Side-chain preferences of a nanobody directed at TrmO

The site on the bacterial tRNA (N6-threonylcarbamoyladenosine(37)-N6)-methyltransferase TrmO posed a problem of mixed chemistry. Built mostly from loops, it set aromatic and aliphatic side chains among acids, bases and backbone polar groups, so a binder had to cover greasy surface without leaving polar atoms unpartnered. All structures and binding effects described here came from computational prediction, and none from laboratory measurement.

The target sequence was: MIKFSEIGKAMTEFESVDGVPLQGYGISDSRGTIVLFDDYAEGLQDIEGFSHLYLLFHLHRSNNHSLKVKPFLDTQERGVFATRSPRRPNPLGLTIVQLERREGNVLHVRGLDLLNGTPIIDIKPYIQAFDNVQGTRDGWYLQGMNPHQTLSDERFK

The starting nanobody was: EVQLVESGGGLVQPGRSLTLSCAASGFTISSYHVGWYRQAPGKQRELVAAIVGGGTRYADSVKGRFTISRDNAKNSIYLQMNSLRPEDTALYYCAIAPIRRSGDLEDGDLVDWGQGTQVTVSS

Here is the predicted structure of the unmutated complex.
């Protein structure tokens, strides 16, 4: 048995009432906070030296799982590990946020598109020298793309 | 307020063509994935076509006959349907989904649906 503890919560303006997802946003524009429980706040020492942080979080709305899922806007089933679907054996999510500032046990961040109250399981720094992978392929996410017809992704320019 | 309004459906004979339109308001579609779904009576809603990350996807049953497009200046999404068959009879919906880093949407987590426009193919 593997057990994890919630160390804090994401606080955002995104509420899911009646199960309807909120309208999408540009990832770099969404602001929110990560509020750590007091018992873990000491672990934030030196965090301000990093501009970007990984968040490991609980997909707490997920109540089932499947090894194959059909993603929204897709015609095929995919293996769940080739997706970011919440319907996975361990409903864990991973994202990257930009740290703007810290106030005690509160991290003010950008690029946070989680539902309000999402449990945070862990935080790790993004380190460009280790983590910046070049020349990647995006699999089925960009299937059918014509490179000359694809405009640049406007999320970070 | 986000709204999607489909139009262009109707009754047509097999082999004919229709163009469906979906007008979006309350947001700019250029930052979203877009698609068309259809639902025939007694069946589950199924994806017909989508524009995802600059690429296109089509159901096998419509490849070569249907073309999805969008016009960001008009904030509109289109489905050109050629060589229509009785099997294409359905209520057609446009749909949008946000671009999300943190996780994929599920079918039940759709951001917005339109009201739908009926396409009936009958001789």
């Amino acid at each position: 048995m593997i057990k994890f503890s919630e160390i804090g919560k994401a606080m955002t303006e995104f509420e899911s009432v009646d199960g309807v997802p909120l309208q999408g946003y540009g990832i770099s524009d969404s602001r929110g906070t990560i509020v750590l429980f007091d018992d873990y706040a000491e672990g934030l020492q030196d965090i301000e030296g990093f501009s970007h942080l990984y968040l490991l979080f609980h997909l707490h709305r997920s109540n089932n799982h499947s090894l194959k899922v059909k993603p929204f806007l897709d015609t095929q089933e995919r293996g769940v590990f080739a997706t970011r679907s919440p319907r996975r054996p361990n409903p864990l999510g991973l994202t990257i946020v930009q740290l703007e500032r810290r106030e005690g046990n509160v991290l003010h961040v950008r690029g946070l598109d989680l539902l309000n109250g999402t449990p945070i399981i862990d935080i790790k720094p993004y380190i460009q020298a280790f983590d910046n992978v070049q020349g990647t392929r995006d699999g089925w996410y960009l299937q059918g793309m014509n490179p000359h017809q694809t405009l640049s992704d406007e999320r970070f320019k | 307020e986000v709204q999607l309004v489909e139009s262009g459906g109707g009754l047509v004979q097999p082999g004919r063509s229709l163009t469906l339109s979906c007008a979006a308001s309350g947001f700019t579609i250029s930052s979203y994935h877009v698609g068309w779904y259809r639902q025939a009576p007694g069946k589950q809603r199924e994806l017909v076509a989508a524009i995802v990350g600059g690429g296109t996807r089509y159901a096998d049953s419509v490849k070569g006959r249907f073309t999805i497009s969008r016009d960001n200046a008009k904030n509109s999404i289109y489905l050109q349907m050629n060589s229509l068959r009785p099997e294409d009879t359905a209520l057609y919906y446009c749909a949008i989904a946000p671009i999300r880093r943190s996780g994929d949407l599920e079918d039940g987590d759709l951001v917005d649906w339109g009201q739908g426009t009926q396409v009936t193919v009958s001789s």

Numbering ran sequentially along each chain and followed no antibody scheme. At the outset, binder framework residues Y37, L47 and W113 lay against the target loop from F72 to T75, while CDR3, the third hypervariable loop, engaged target F57, R84, R87 and D113. Each variant was made from the running best and ranked against it.

R57K, in CDR2, was predicted to be harmless but no help, and was not retained. Arginine had formed a salt bridge with target D74 and hydrogen bonds to the backbones of target L73 and W140. Lysine lost those hydrogen bonds and lay near the like charge of target R78, but preserved the salt bridge. The backbone bonds therefore appeared dispensable.

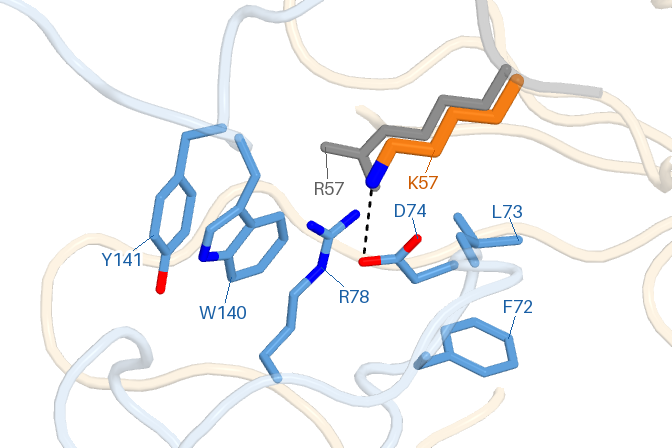
R57K is shown near target L73, D74, R78 and W140, with the old side chain in gray, the new one in orange and target residues in blue. Dashes in these pictures mark polar contacts in a single prediction; the text follows the consensus of the predictions, so the two can differ.

With R100G, in CDR3, predicted affinity stayed about level, and the starting design remained the running best. The arginine had only grazed target D113, and glycine made similarly marginal contact with target Y25 and D113. Removing so loosely engaged a side chain apparently cost little.

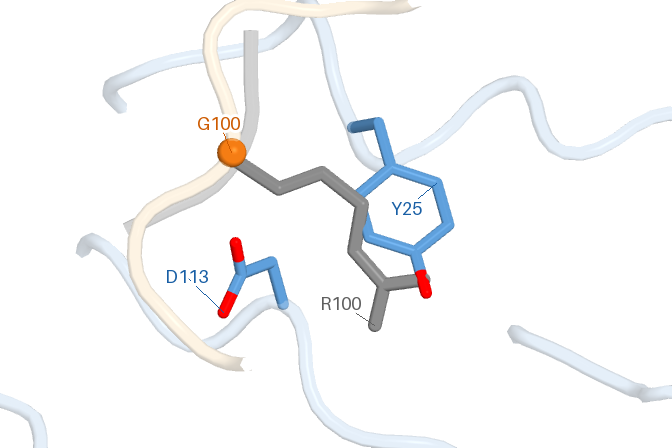
R100G is shown beside target Y25 and D113.

The CDR1 pair Y32H/G35R was predicted to diminish binding and was set aside. Binder Y32 had rested on target G24 and hydrogen-bonded to its backbone, while binder G35 had brushed target L73. The variant could not be placed reliably on the target, so no new contacts could be read and neither mutation could be singled out.

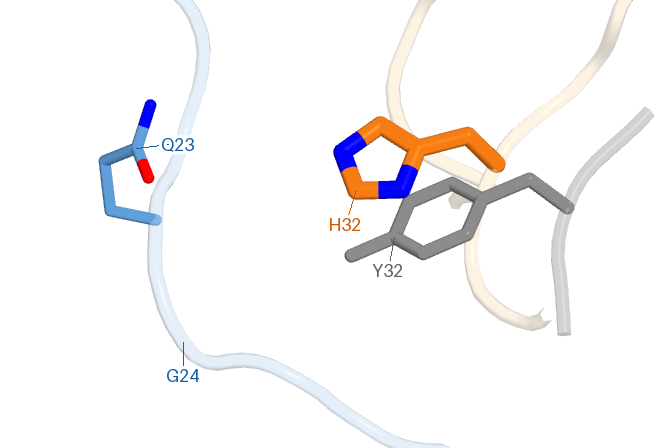
Y32H is shown with target Q23 and G24.

D104N, in CDR3, left predicted binding essentially unchanged and was not adopted. Aspartate had packed against target R84 and Y141, hydrogen-bonding to Y141 and to the R84 backbone. In the variant the binder shifted, and the neutral amide lay against target L59 instead. The contacts did not explain why losing that network was tolerated.

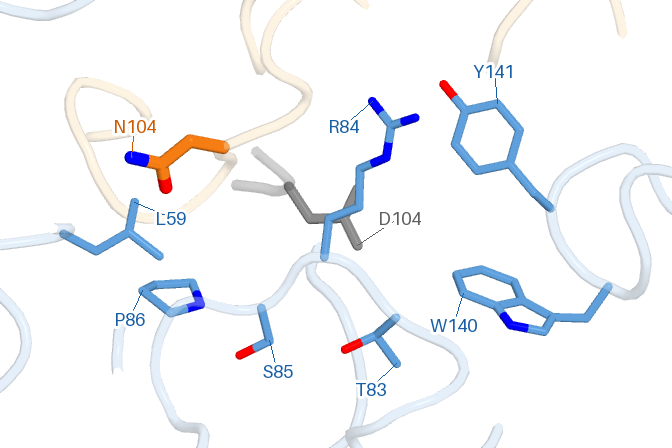
D104N is shown among target L59, R84, S85 and Y141.

The neighbouring mutation G103L was predicted to be neutral, so the running best stood. Glycine had scarcely reached target R84, whereas leucine met target L59. This added hydrophobic contact was evidently not enough to matter.

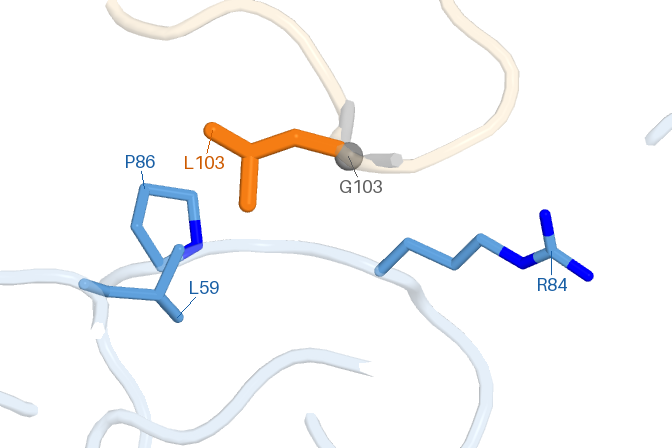
G103L is shown with target L59, R84 and P86.

When G103Y/D107E was introduced into CDR3, the modelled interface improved, and this variant became the running best. Tyrosine lay against target L59 and L114, and glutamate, longer than aspartate by a methylene, settled on target F72, which its predecessor had only skimmed. Binder S102 also gained a hydrogen bond to target T95, although binder R57 lost its salt bridge. The aromatic ring plausibly covered the hydrophobic patch more fully than leucine had, but the contributions of the two mutations were not separated.

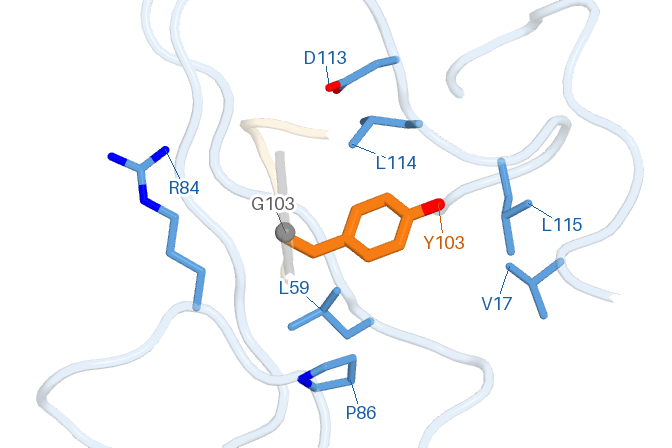
G103Y is shown with target L59, R84, D113 and L114.

G53L/L105M, spanning CDR2 and CDR3, was predicted to boost binding, and both mutations were carried forward. Where glycine had made only glancing contacts, leucine packed against target L142 and F156, suitable partners for a branched hydrocarbon. Methionine at 105 stayed at the fringe of target F72, like the leucine it replaced. Binder G54 gained a backbone hydrogen bond with target Y141, and the salt bridge between binder R57 and target D74 returned. The contacts pointed toward position 53, although it was not changed alone.

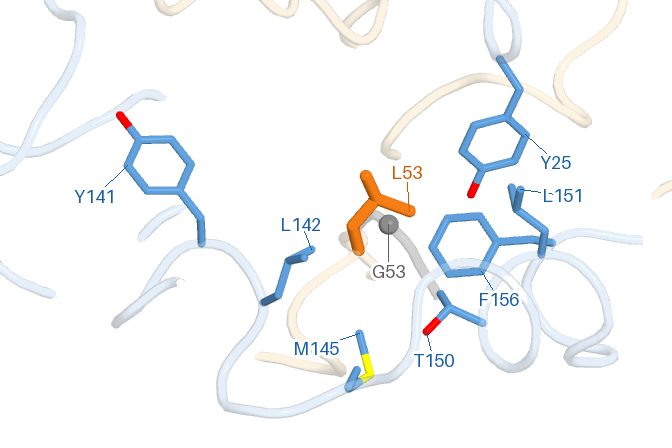
G53L is shown among target Y141, L142, M145 and F156.

Predicted affinity rose with the CDR3 mutation M105P, which joined the running best. Neither residue did more than brush target F72, so direct contact did not explain the gain. Elsewhere, binder V2 met target V17, and binder E106 lost a hydrogen bond to target S85. Proline restricts the backbone and may have favored the bound shape of the loop.

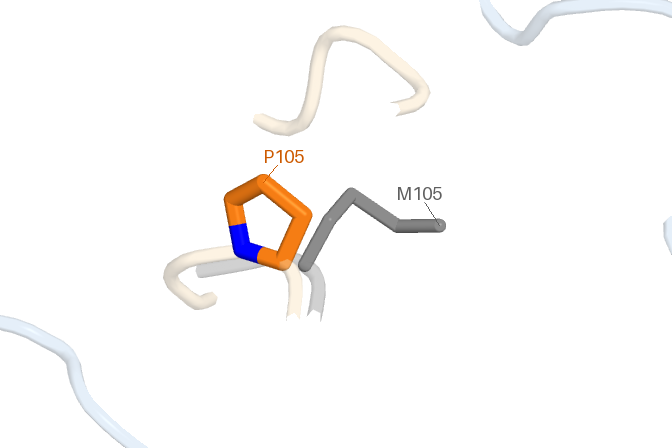
M105P is shown with no target residue close enough to be drawn.

E106Y, at the next CDR3 position, was predicted to be harmful and was discarded. Glutamate had lain against target P86 and R87 and formed a salt bridge with the latter. Tyrosine kept the contact with target P86 and reached target R61, but had no charge to offer R87. The new packing probably failed to repay the lost ion pair.

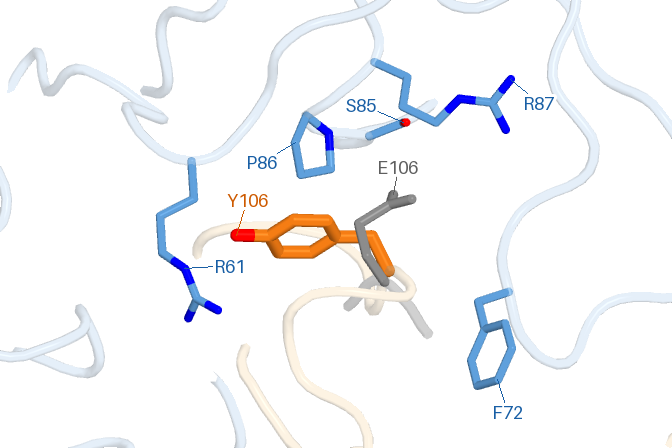
E106Y is shown with target R61, P86 and R87.

For S30A/D104F, in CDR1 and CDR3, predicted affinity was lower, and the running best was kept. Alanine gave up only a faint contact with target F156. Phenylalanine retained the main-chain hydrogen bond with target R84 and spread onto target P71, T83 and W140, but lost the side-chain hydrogen bonds to target Y141 and the backbones of R84 and S85. Since asparagine had been tolerated in an earlier background, aromatic bulk seemed a likelier cause than lost charge, though S30A could not be excluded.

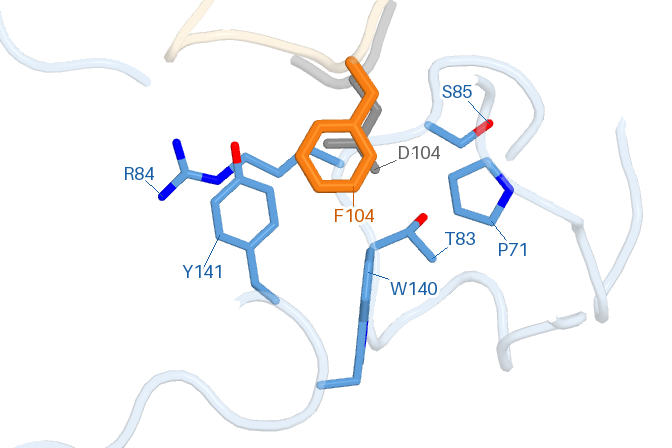
D104F is shown among target P71, R84, S85, W140 and Y141.

With S102N, in CDR3, predicted affinity fell sharply, and the variant was rejected. Serine had fitted against target F57 and T95, hydrogen-bonding to target T95 and D113. Asparagine still touched F57, reached target L114 and kept a side-chain bond to D113, but it lost T95 and the bond from its own backbone to D113, and the binder moved. The position seemed to have room for a small hydroxyl but not for a larger amide.

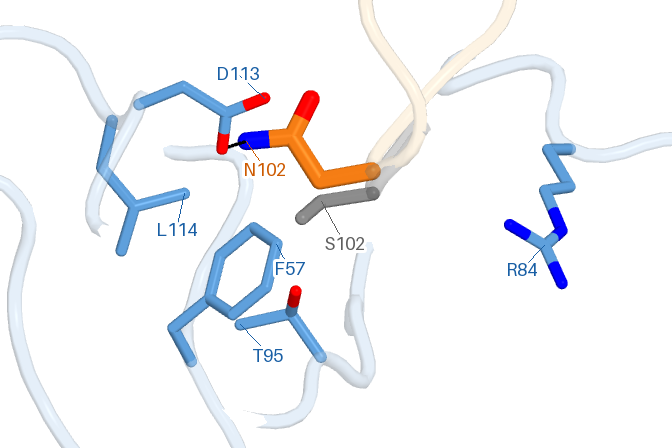
S102N is shown with target F57, T95, D113 and L114.

Under L53G/E107D, which restored two starting residues, the modelled interface deteriorated, so binder L53 and E107 were retained. Glycine surrendered the packing against target L142, T150 and F156, the shorter aspartate no longer held target F72, and the binder changed position. This agreed with the earlier gains, without showing which reversion cost more.

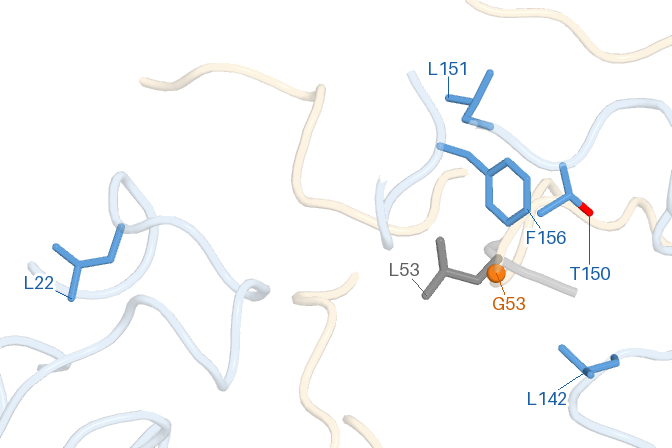
L53G is shown with target L142, T150 and F156.

The CDR3 combination E106D/D112Y lowered predicted affinity and was not carried forward. Aspartate preserved the salt bridge with target R87 but no longer packed against that residue. Tyrosine reached target V17 from a position that had lacked any stable contact, while binder framework residues R70 and N72 lost hydrogen bonds to the backbones of target R155 and K157. The length of glutamate may have mattered alongside its charge, but D112Y could equally have been responsible.

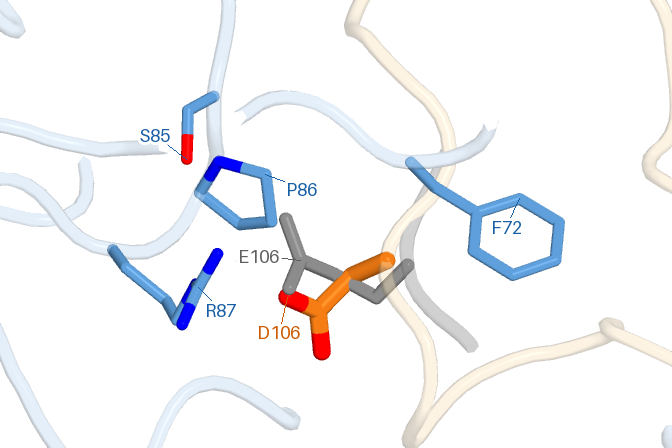
E106D is shown beside target S85, P86 and R87.

G55R, in CDR2, was predicted to diminish binding, and glycine was kept. It had lain at the edge of target M145 and R155, whereas arginine leaned on target L142 and Q143. The binder shifted, parting its L53 from target T150 and breaking the bond from its R70 to the backbone of target R155. A long, positive side chain apparently could not be housed here without disturbing nearby contacts.

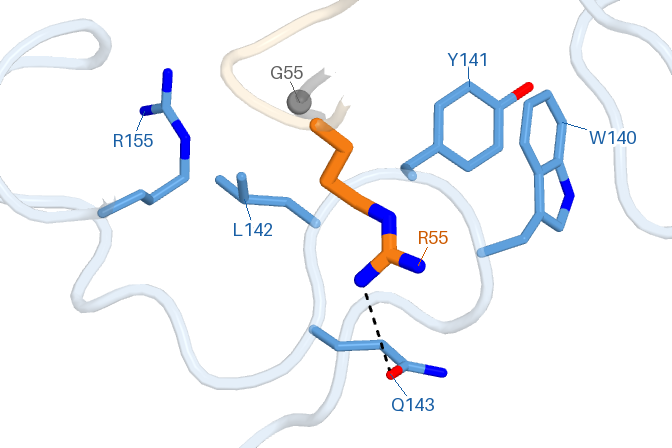
G55R is shown with target L142, Q143 and R155.

T56D, also in CDR2, was predicted to be helpful and gave the new running best. Threonine had hardly touched target R155, but aspartate formed a salt bridge with it. Binder N72 gained a hydrogen bond to the backbone of that arginine, and binder Y103 reached target F57. Charge pairing offered the simplest explanation.

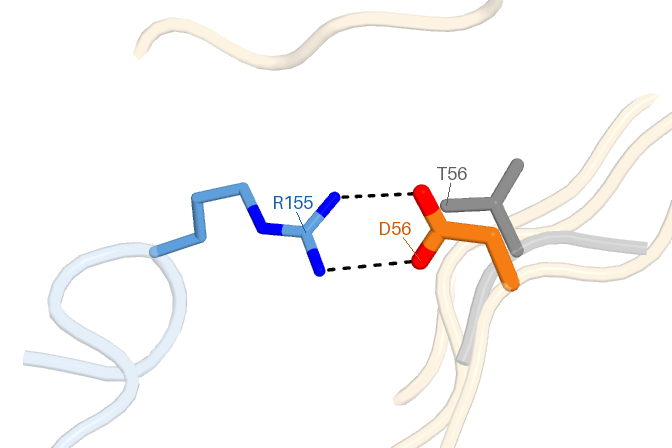
T56D is shown beside target R155.

This last variant was the best overall, with far higher predicted affinity than the start and a confidently modelled interface. It carried G53L/T56D/G103Y/L105P/D107E.

Its sequence was: EVQLVESGGGLVQPGRSLTLSCAASGFTISSYHVGWYRQAPGKQRELVAAIVLGGDRYADSVKGRFTISRDNAKNSIYLQMNSLRPEDTALYYCAIAPIRRSYDPEEGDLVDWGQGTQVTVSS

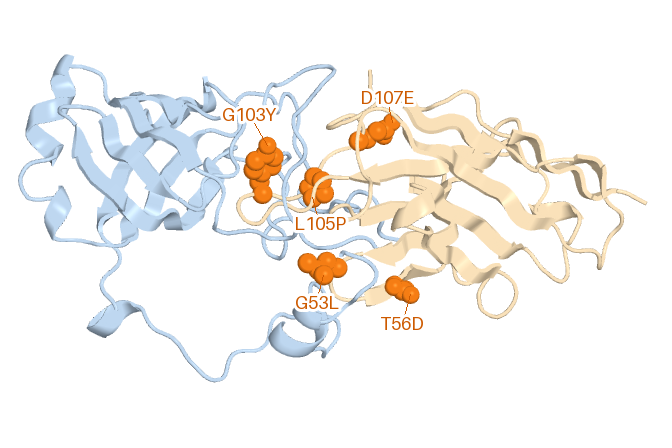
The final complex is shown with the target in pale blue, the binder in pale orange and the side chains that differ from the start as orange spheres.

Taken together, the predictions favored a binder that covered target F72 and L73 with aromatic and aliphatic framework residues (Y37, L47 and W113) and presented a closely fitted CDR3. Within that loop they favored a small hydroxyl at 102 for target T95 and D113, proline at 105, and glutamate at 106 for target R87. A compact polar residue appeared to suit 104, while tyrosine at 103 and glutamate at 107 were supported as a pair. In CDR2 they favored an acid at 56 facing target R155 and, on the evidence of paired mutations, leucine at 53 against target F156. Binder positions 57 and 100 tolerated the substitutions tried. The predictions argued most strongly against asparagine at 102, and also against tyrosine at 106, arginine at 55, and the combinations Y32H/G35R, S30A/D104F, L53G/E107D and E106D/D112Y.